# Side-chain changes in an antibody Fv against a peptidyl-prolyl cis-trans isomerase

Target isomerase (possibly a single domain): MPIKKGDKVKVEYTGKLENGEVFDTSEGKEPLEFEVGSGKIIKGFDDALIGMEKNQEKDISLKPEEAYGEPKEELVKKLPKDKLPQDQDPKPGMMLFMKTPDGKQFPAKIKGVDDKEVTIDLNHPLAGKTLNFNIKVVDVSS

Starting Fv: VH: QVQLVQSGAEVKKPGASVKVSCKASGYIGPYTIFNWVRQAPGQGLEWMGLIFFYYGSTNYAQKLQGRVTMTTDTSTSTAYMELRSLRSDDTAVYYCARLTLIFGRIYWGQGTLVTVSS VL: DIQMTQSPSSLSASVGDRVTITCKASQNIDDDLGWYQQKPGKAPKRLIYSASFLSSGVPSRFSGSGSGTEFTLTISNLQPEDFATYYCQQRLGFTWTFGQGTKLEIK

Predicted starting complex, target first:
């Protein structure tokens, strides 16, 4: 039976950037298991499974709008250095965790540092990137 | 199967340090996070902190800040947790757990018993 | 800091029973809640992620529900292999907080 919204699936996958760099793979791991259409998997990956059948393999290419979206300028912020954890010297390329007043922590990449401020990027690391996946359906259940 | 293999059990005296290793087999994606969790005998699970495997960035539980250091060695696919100034209440099984940001998958090591006694 | 409170701390039930374990967060954590099973001498095993989704290989007799501050784990048709300690866990913002645990004894 072709996969439909609400089906529980197990899939094997390999994800690559346009330059061929692997960013994730299920090789050597348990298959990825999820409910299709639940909203817990990036939309383009989820949508690509509709109509596939067990043992079917497919190559897909997800533009940013089908994956993690384009980078948002409002998620690039400048903060005073004294707002950062004081036990580290901030440098471009560092990944730090920032805490909101309500206790949420977000990863932030440091893009730039000057005498008084740091520029941080709160965008998802794969925002703006096209994601190429090979997907193989290994199990389907309703 | 992805395997996380931790270093063997250790017995330490109060005031010493311990460094537990966690070696991953298979592919480690660029956004992989290693979490460390400990469990004292008969007690619940206690999160100690995390490290981004490739970036090296860490976030430690406040209670352990200043006593714990987490590091990685990308050439050997190994994450490390070092706990210093050991006390008897640091006796626990120490687990590593591997989490990816892509699809949020999680895998656990087998645990490492650290006993702190005089 | 987010606190997770489980109830009950322990319970006994028979094979075939339906049991419910609850977990309360000290603040809204949306659906960023997992349920774990731990058997003596073993690492925890994730049963449920995002409050309600079964992890790979977990029998359908396990189910999770809730959002915000109150969550439940339900085990239907209890089996002998289900005796274990169960933990809820929040992951809001990549920090982890576990509930104190619920010991399920079956006979």
């Amino acid at each position: 039976m072709p996969i439909k919204k609400g089906d529980k699936v197990k899939v094997e996958y390999t994800g690559k950037l346009e330059n061929g760099e692997v960013f994730d793979t299920s090789e050597g791991k348990e298959p990825l298991e999820f409910e299709v259409g639940s909203g817990k998997i990036i939309k383009g990956f989820d949508d690509a499974l509709i109509g596939m059948e067990k043992n079917q393999e497919k190559d897909i290419s997800l533009k940013p709008e089908e994956a993690y979206g384009e980078p948002k300028e409002e998620l690039v912020k400048k903060l005073p250095k004294d707002k950062l954890p004081q036990d580290q010297d901030p440098k471009p390329g560092m990944m730090l965790f920032m805490k909101t007043p309500d206790g949420k922590q977000f990863p932030a990449k440091i893009k730039g540092v000057d005498d008084k401020e740091v520029t941080i990027d709160l965008n998802h690391p794969l925002a703006g990137k096209t994601l190429n996946f090979n997907i193989k359906v290994v199990d389907v259940s309703s | 199967q992805v395997q996380l293999v931790q270093s063997g059990a250790e017995v330490k005296k109060p005031g010493a340090s311990v460094k537990v290793s966690c070696k991953a087999s298979g592919y480690i994606g660029p956004y992989t996070i290693f979490n460390w969790v400990r469990q004292a005998p008969g007690q619940g699970l206690e999160w100690m902190g995390l490290i981004f495997f490739y970036y090296g960035s860490t976030n430690y539980a406040q209670k352990l800040q200043g006593r714990v250091t987490m590091t990685t060695d990308t050439s050997t696919s190994t994450a490390y947790m070092e706990l210093r100034s050991l006390r008897s209440d640091d006796t626990a099984v120490y687990y590593c757990a591997r989490l990816t940001l892509i699809f949020g998958r999680i895998y656990w090591g087998q645990g490492t018993l650290v006993t702190v006694s005089s | 800091d987010i606190q997770m409170t489980q109830s009950p701390s322990s319970l006994s039930a028979s094979v075939g029973d339906r049991v419910t374990i609850t977990c309360k967060a000290s603040q809204n954590i949306d659906d960023d809640l997992g349920w774990y099973q731990q058997k003596p001498g073993k690492a925890p095993k994730r049963l449920i992620y995002s409050a309600s989704f079964l992890s790979s290989g977990v029998p359908s007799r396990f189910s999770g529900s809730g959002s915000g501050t109150e969550f439940t784990l339900t085990i239907s048709n209890l089996q002998p292999e289900d005796f274990a300690t169960y933990y809820c866990q929040q992951r809001l913002g990549f920090t982890w907080t576990f509930g104190q645990g619920t010991k399920l004894e079956i006979k």

The site on the target combined nonpolar residues, including Phe23, Leu32, Met95 and Phe97, with charged ones such as Lys29, Glu33, Lys40 and Lys104. Below, binder residues are marked heavy or light, and unmarked residues belong to the target. Numbering is sequential along each chain rather than by an antibody scheme.

All structures and binding changes were computed by a model, and none was measured. Each round modified the incumbent, the best design so far, and was compared with it.

## 1. Heavy F52I/R105P and light L92F

Heavy Phe52 lay against Met95, Phe97 and Pro107, and light Leu92 against Lys104. Heavy Arg105 touched Leu32 and hydrogen-bonded to the backbone of Glu30 and Pro31. With all three changed, predicted affinity fell. The variant could not be placed reliably. Lost aromatic packing or hydrogen bonds may have mattered, but no single change could be blamed.

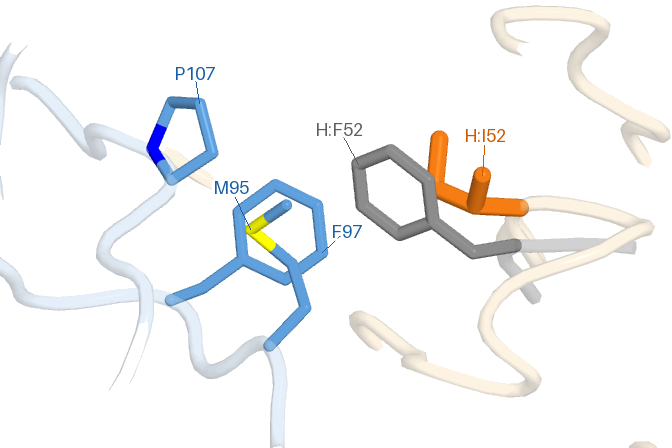
Heavy F52I overlaid on the earlier pose, with the old side chain gray, the new one orange, and target Met95, Phe97 and Pro107 blue. Here and below, any dashes link polar atoms that lie close in one sampled model; only those that persist from model to model count as bonds in the text.

## 2. Light S56D

Light Ser56 contacted Glu33 and hydrogen-bonded to it. Aspartate made the modelled interface deteriorate sharply. No dependable pose emerged, but replacing a hydroxyl donor with a carboxylate plausibly exchanged the bond for repulsion.

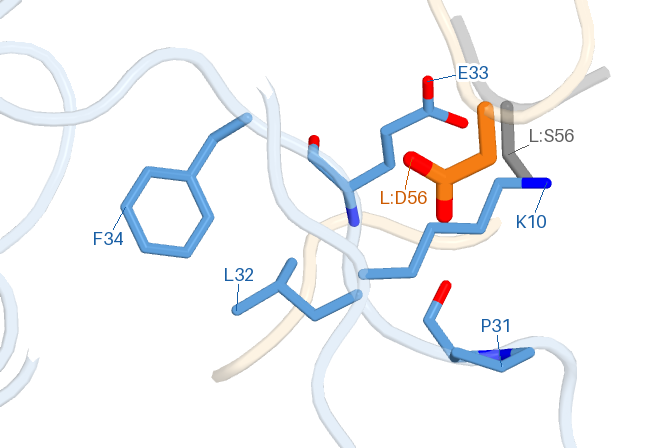
Light S56D overlaid on the earlier pose, near target Lys10, Pro31 and Glu33.

## 3. Heavy Y107L

Heavy Tyr107 rested against Lys29. Predicted affinity was essentially unchanged with leucine, and the incumbent stayed. The new side chain made no persistent target contact, suggesting that the original contact contributed little.

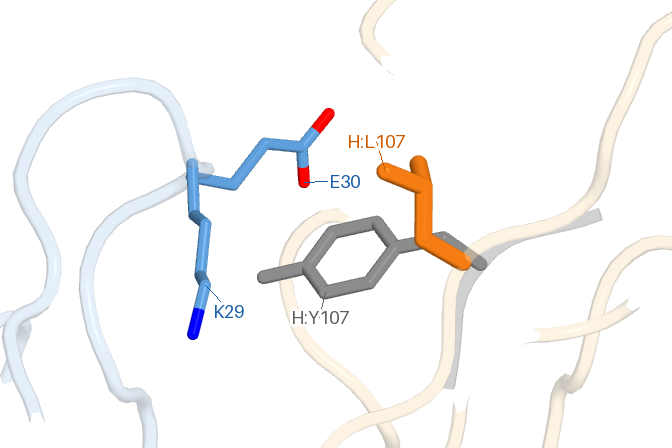
Heavy Y107L with target Lys29 and Glu30.

## 4. Heavy F52N/R98F/R105L

Heavy Phe52 covered Met95, Phe97 and Pro107, heavy Arg98 sat near the like-charged Lys29, and heavy Arg105 bonded to the Glu30 and Pro31 backbone. Predicted affinity was far lower after the triple change, and the pose was uncertain. Any relief of repulsion was probably outweighed by losses that could not be assigned individually.

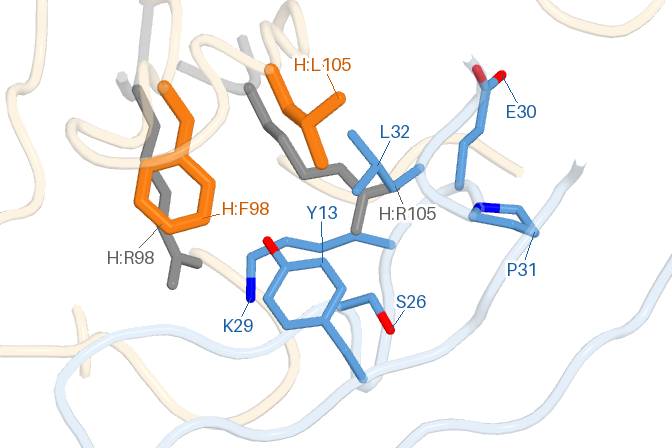
Heavy R98F/R105L with target Lys29, Glu30, Pro31 and Leu32.

## 5. Heavy R105N

This round changed only heavy Arg105, the partner of Glu30, Pro31 and Leu32. Predicted affinity fell steeply. Although no trustworthy pose resulted, asparagine was probably too short to reproduce arginine's backbone bonds and packing. That reading also fitted both earlier variants lacking this arginine.

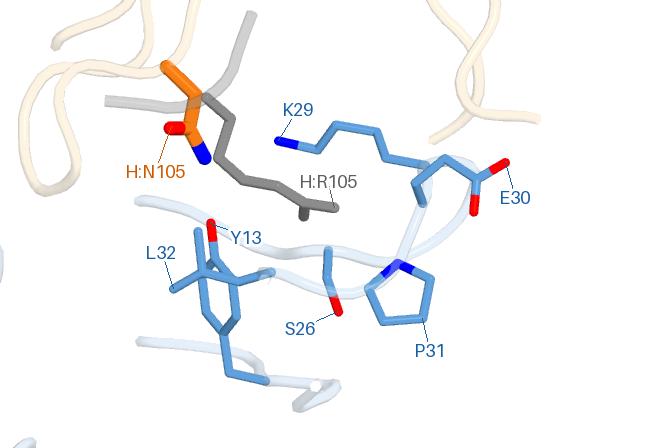
Heavy R105N with target Glu30, Pro31 and Leu32.

## 6. Heavy I102K

Heavy Ile102 nestled among Phe23, Asp24, Tyr68 and Leu126. The modelled interface deteriorated with lysine, whose placement remained unresolved. Burying a charge among largely nonpolar neighbours may have cost more than Asp24 could repay.

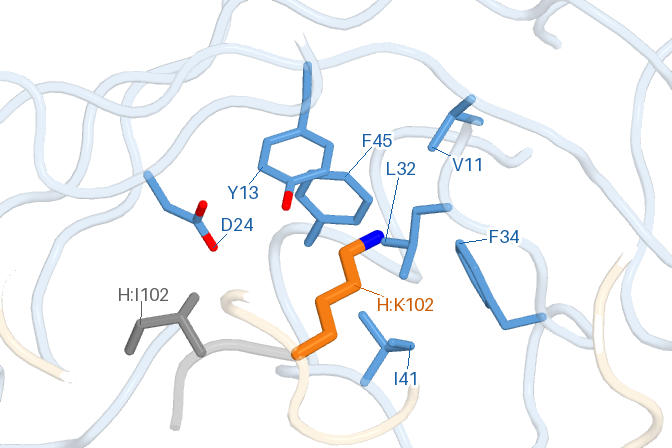
Heavy I102K overlaid on the earlier pose, with target Tyr13, Asp24, Leu32 and Ile41.

## 7. Light S56K

Lysine replaced light Ser56, the hydrogen-bond partner of Glu33. Predicted affinity was lower, and the binding geometry was unclear. Since both charges had now fared worse than serine, a small neutral donor seemed to suit this position better than a complementary charge.

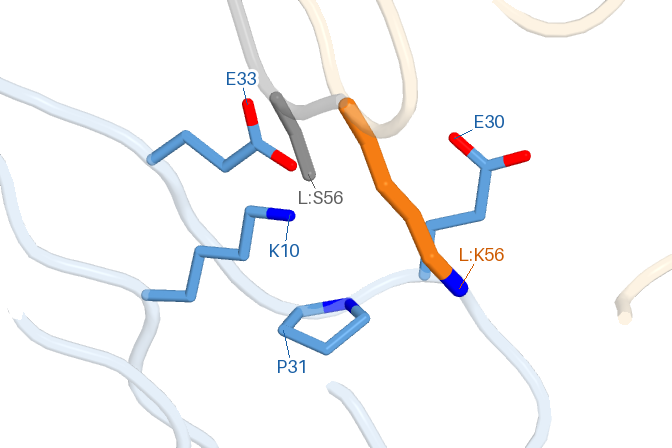
Light S56K with target Lys10, Glu30 and Glu33.

## 8. Light F53M

Light Phe53 touched Ser38 and Lys40. Methionine left predicted affinity about level and was not adopted. It retained only the Lys40 contact, so neither the ring nor the Ser38 contact appeared essential.

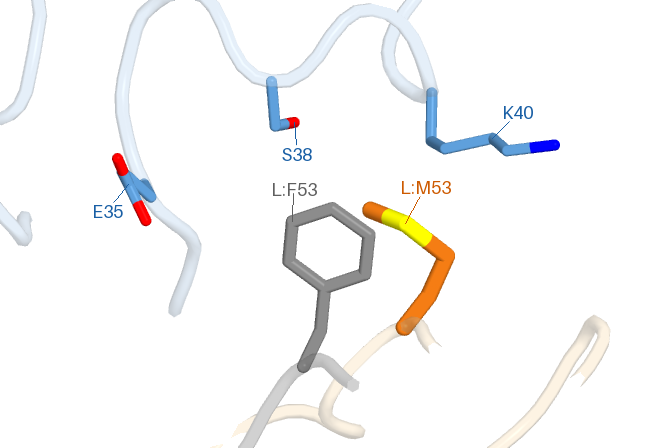
Light F53M with target Glu35, Ser38 and Lys40.

## 9. Light L92D

Light Leu92 lay alongside Lys104. With aspartate, predicted affinity rose greatly, and the variant became the incumbent. Light Asp92 preserved the contact and added a salt bridge to Lys104, while heavy Tyr55 gained a hydrogen bond to Lys109. Pairing the Lys104 charge, which leucine could not do, was the likely main benefit.

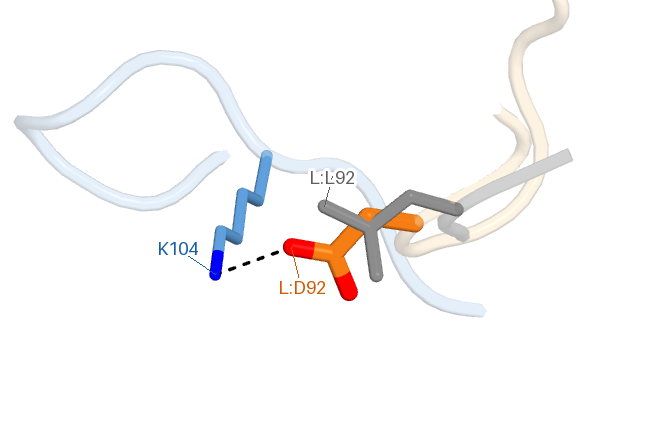
Light L92D with target Lys104.

## 10. Light S56R

In the new incumbent, light Ser56 still hydrogen-bonded to Glu33. Predicted affinity fell with arginine. It touched Glu33 without that bond and approached the positively charged Lys10; elsewhere, light Phe94 gained contact with Phe106. The lost bond and nearby like charge offered an explanation that might also apply to lysine.

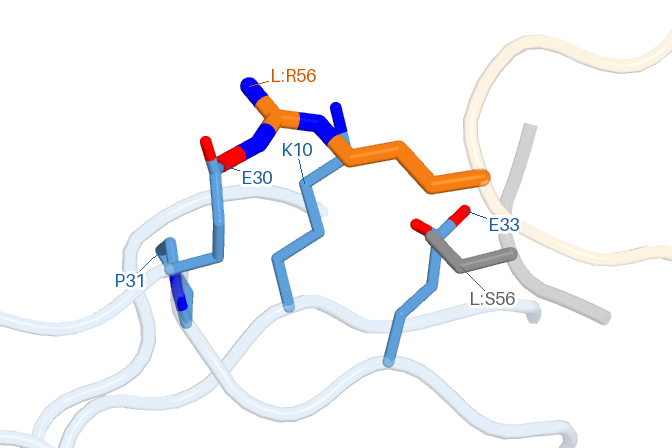
Light S56R with target Lys10, Glu30 and Glu33.

## 11. Heavy L101Q

Heavy Leu101 had no consistent target contact in this incumbent. On its change to glutamine, the modelled interface deteriorated. Glutamine found no partner either. Heavy Pro30 lost contact with Phe23, and the light Ser56 bond moved from the side chain of Glu33 to its backbone. Local contacts did not explain the result, although a shift in the loop was possible.

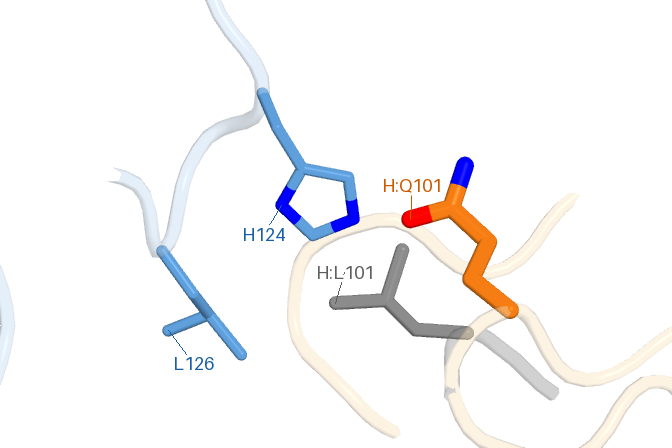
Heavy L101Q with target His124 and Leu126.

## 12. Heavy S57A

Heavy Ser57 touched Met95 and hydrogen-bonded to its backbone. Predicted affinity was higher with alanine, which was carried forward alongside light L92D. Heavy Ala57 gave up the bond but contacted both Met95 and Phe97. This nonpolar patch apparently suited a methyl group better than a hydroxyl, which must shed water on burial.

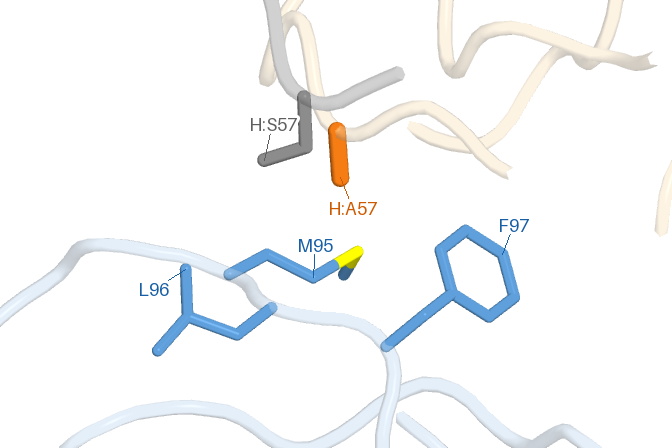
Heavy S57A with target Met95, Leu96 and Phe97.

## 13. Heavy P30L/Y54H and light F53Y

Heavy Pro30 touched Phe23, heavy Tyr54 had no stable target partner, and light Phe53 met Ser38 and Lys40. The modelled interface improved, and all three changes entered the incumbent.

Heavy Leu30 contacted Glu21 and Phe23 and formed backbone-to-backbone hydrogen bonds with Val22 and Phe23. Heavy His54 remained unengaged, and light Tyr53 kept only Lys40. Heavy Tyr31 gained contact with Phe23, and heavy Thr100 with Asp24. Meanwhile, heavy Tyr27 lost its Val22 backbone bond and Asp24 contact, and light Gly57 its bond to Glu33. Replacing proline frees a backbone NH and may have allowed the new pairing, but no change was tested alone.

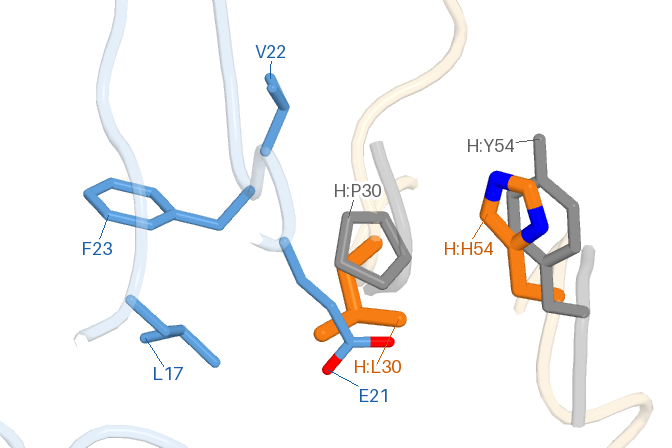
Heavy P30L/Y54H with target Glu21, Val22 and Phe23.

## 14. Heavy G29Y

Heavy Gly29 only grazed Val22, Phe23 and Asp24. Predicted affinity was lower with tyrosine. The new residue met Phe23, Asp24 and Thr25, and the light chain gained contacts with Ser38 and Lys40. However, heavy Tyr27 lost Val22 and Thr25, and heavy Gln3 lost its bond to the Gly28 backbone. The added bulk probably displaced useful neighbours.

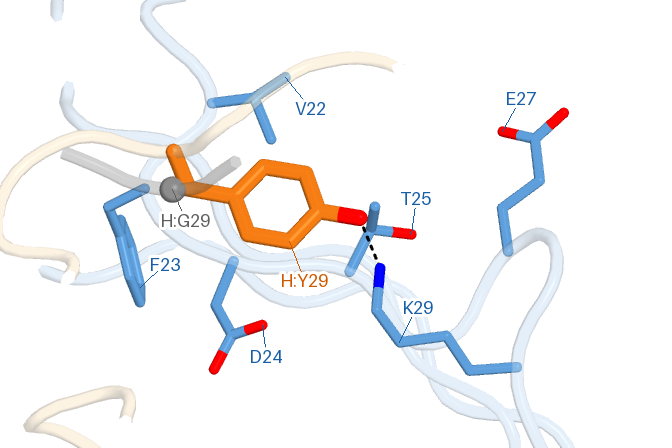
Heavy G29Y with target Val22, Phe23, Asp24 and Thr25.

## 15. Heavy Y31E

Heavy Tyr31 lay against Phe23, Pro125 and Leu126 and hydrogen-bonded to Lys109. The modelled interface deteriorated with glutamate. It retained only Pro125 and Leu126 and formed no salt bridge to Lys109. Tyrosine seemed better able to span the nonpolar surface and reach the lysine.

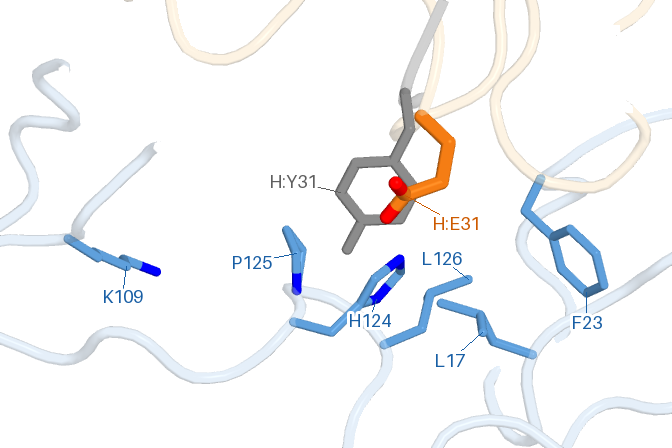
Heavy Y31E with target Phe23, Lys109, Pro125 and Leu126.

## Final design and target preferences

The best design came from round 13 and carried heavy P30L/Y54H/S57A and light F53Y/L92D. Its interface was modelled with confidence, and its predicted affinity was far higher than that of the starting Fv.

Final Fv: VH: QVQLVQSGAEVKKPGASVKVSCKASGYIGLYTIFNWVRQAPGQGLEWMGLIFFHYGATNYAQKLQGRVTMTTDTSTSTAYMELRSLRSDDTAVYYCARLTLIFGRIYWGQGTLVTVSS VL: DIQMTQSPSSLSASVGDRVTITCKASQNIDDDLGWYQQKPGKAPKRLIYSASYLSSGVPSRFSGSGSGTEFTLTISNLQPEDFATYYCQQRDGFTWTFGQGTKLEIK

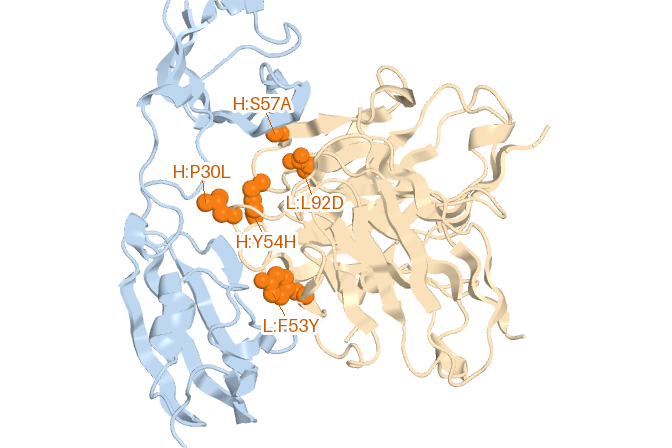
The final complex, with the target pale blue, the binder pale orange, and side chains differing from the start as orange spheres.

The predictions favored a nonpolar centre, with heavy Ile102 against Phe23 and Tyr68, flanked by heavy Tyr31 and the long backbone-binding side chain of heavy Arg105. Heavy Phe103 occupied the pocket around Tyr13 and Phe45, and heavy Phe52 covered Met95 and Phe97, although neither was tested alone. Around these, the model preferred an acid at light 92 facing Lys104, a small nonpolar residue at heavy 57, and a small neutral donor at light 56 facing Glu33. Leucine at heavy 30 was favored as part of a combined change, while heavy 107 and light 53 tolerated the replacements tried.

The predictions argued against charge at light 56, lysine at heavy 102, glutamate at heavy 31, glutamine at heavy 101, a bulky ring at heavy 29, and loss of heavy Arg105.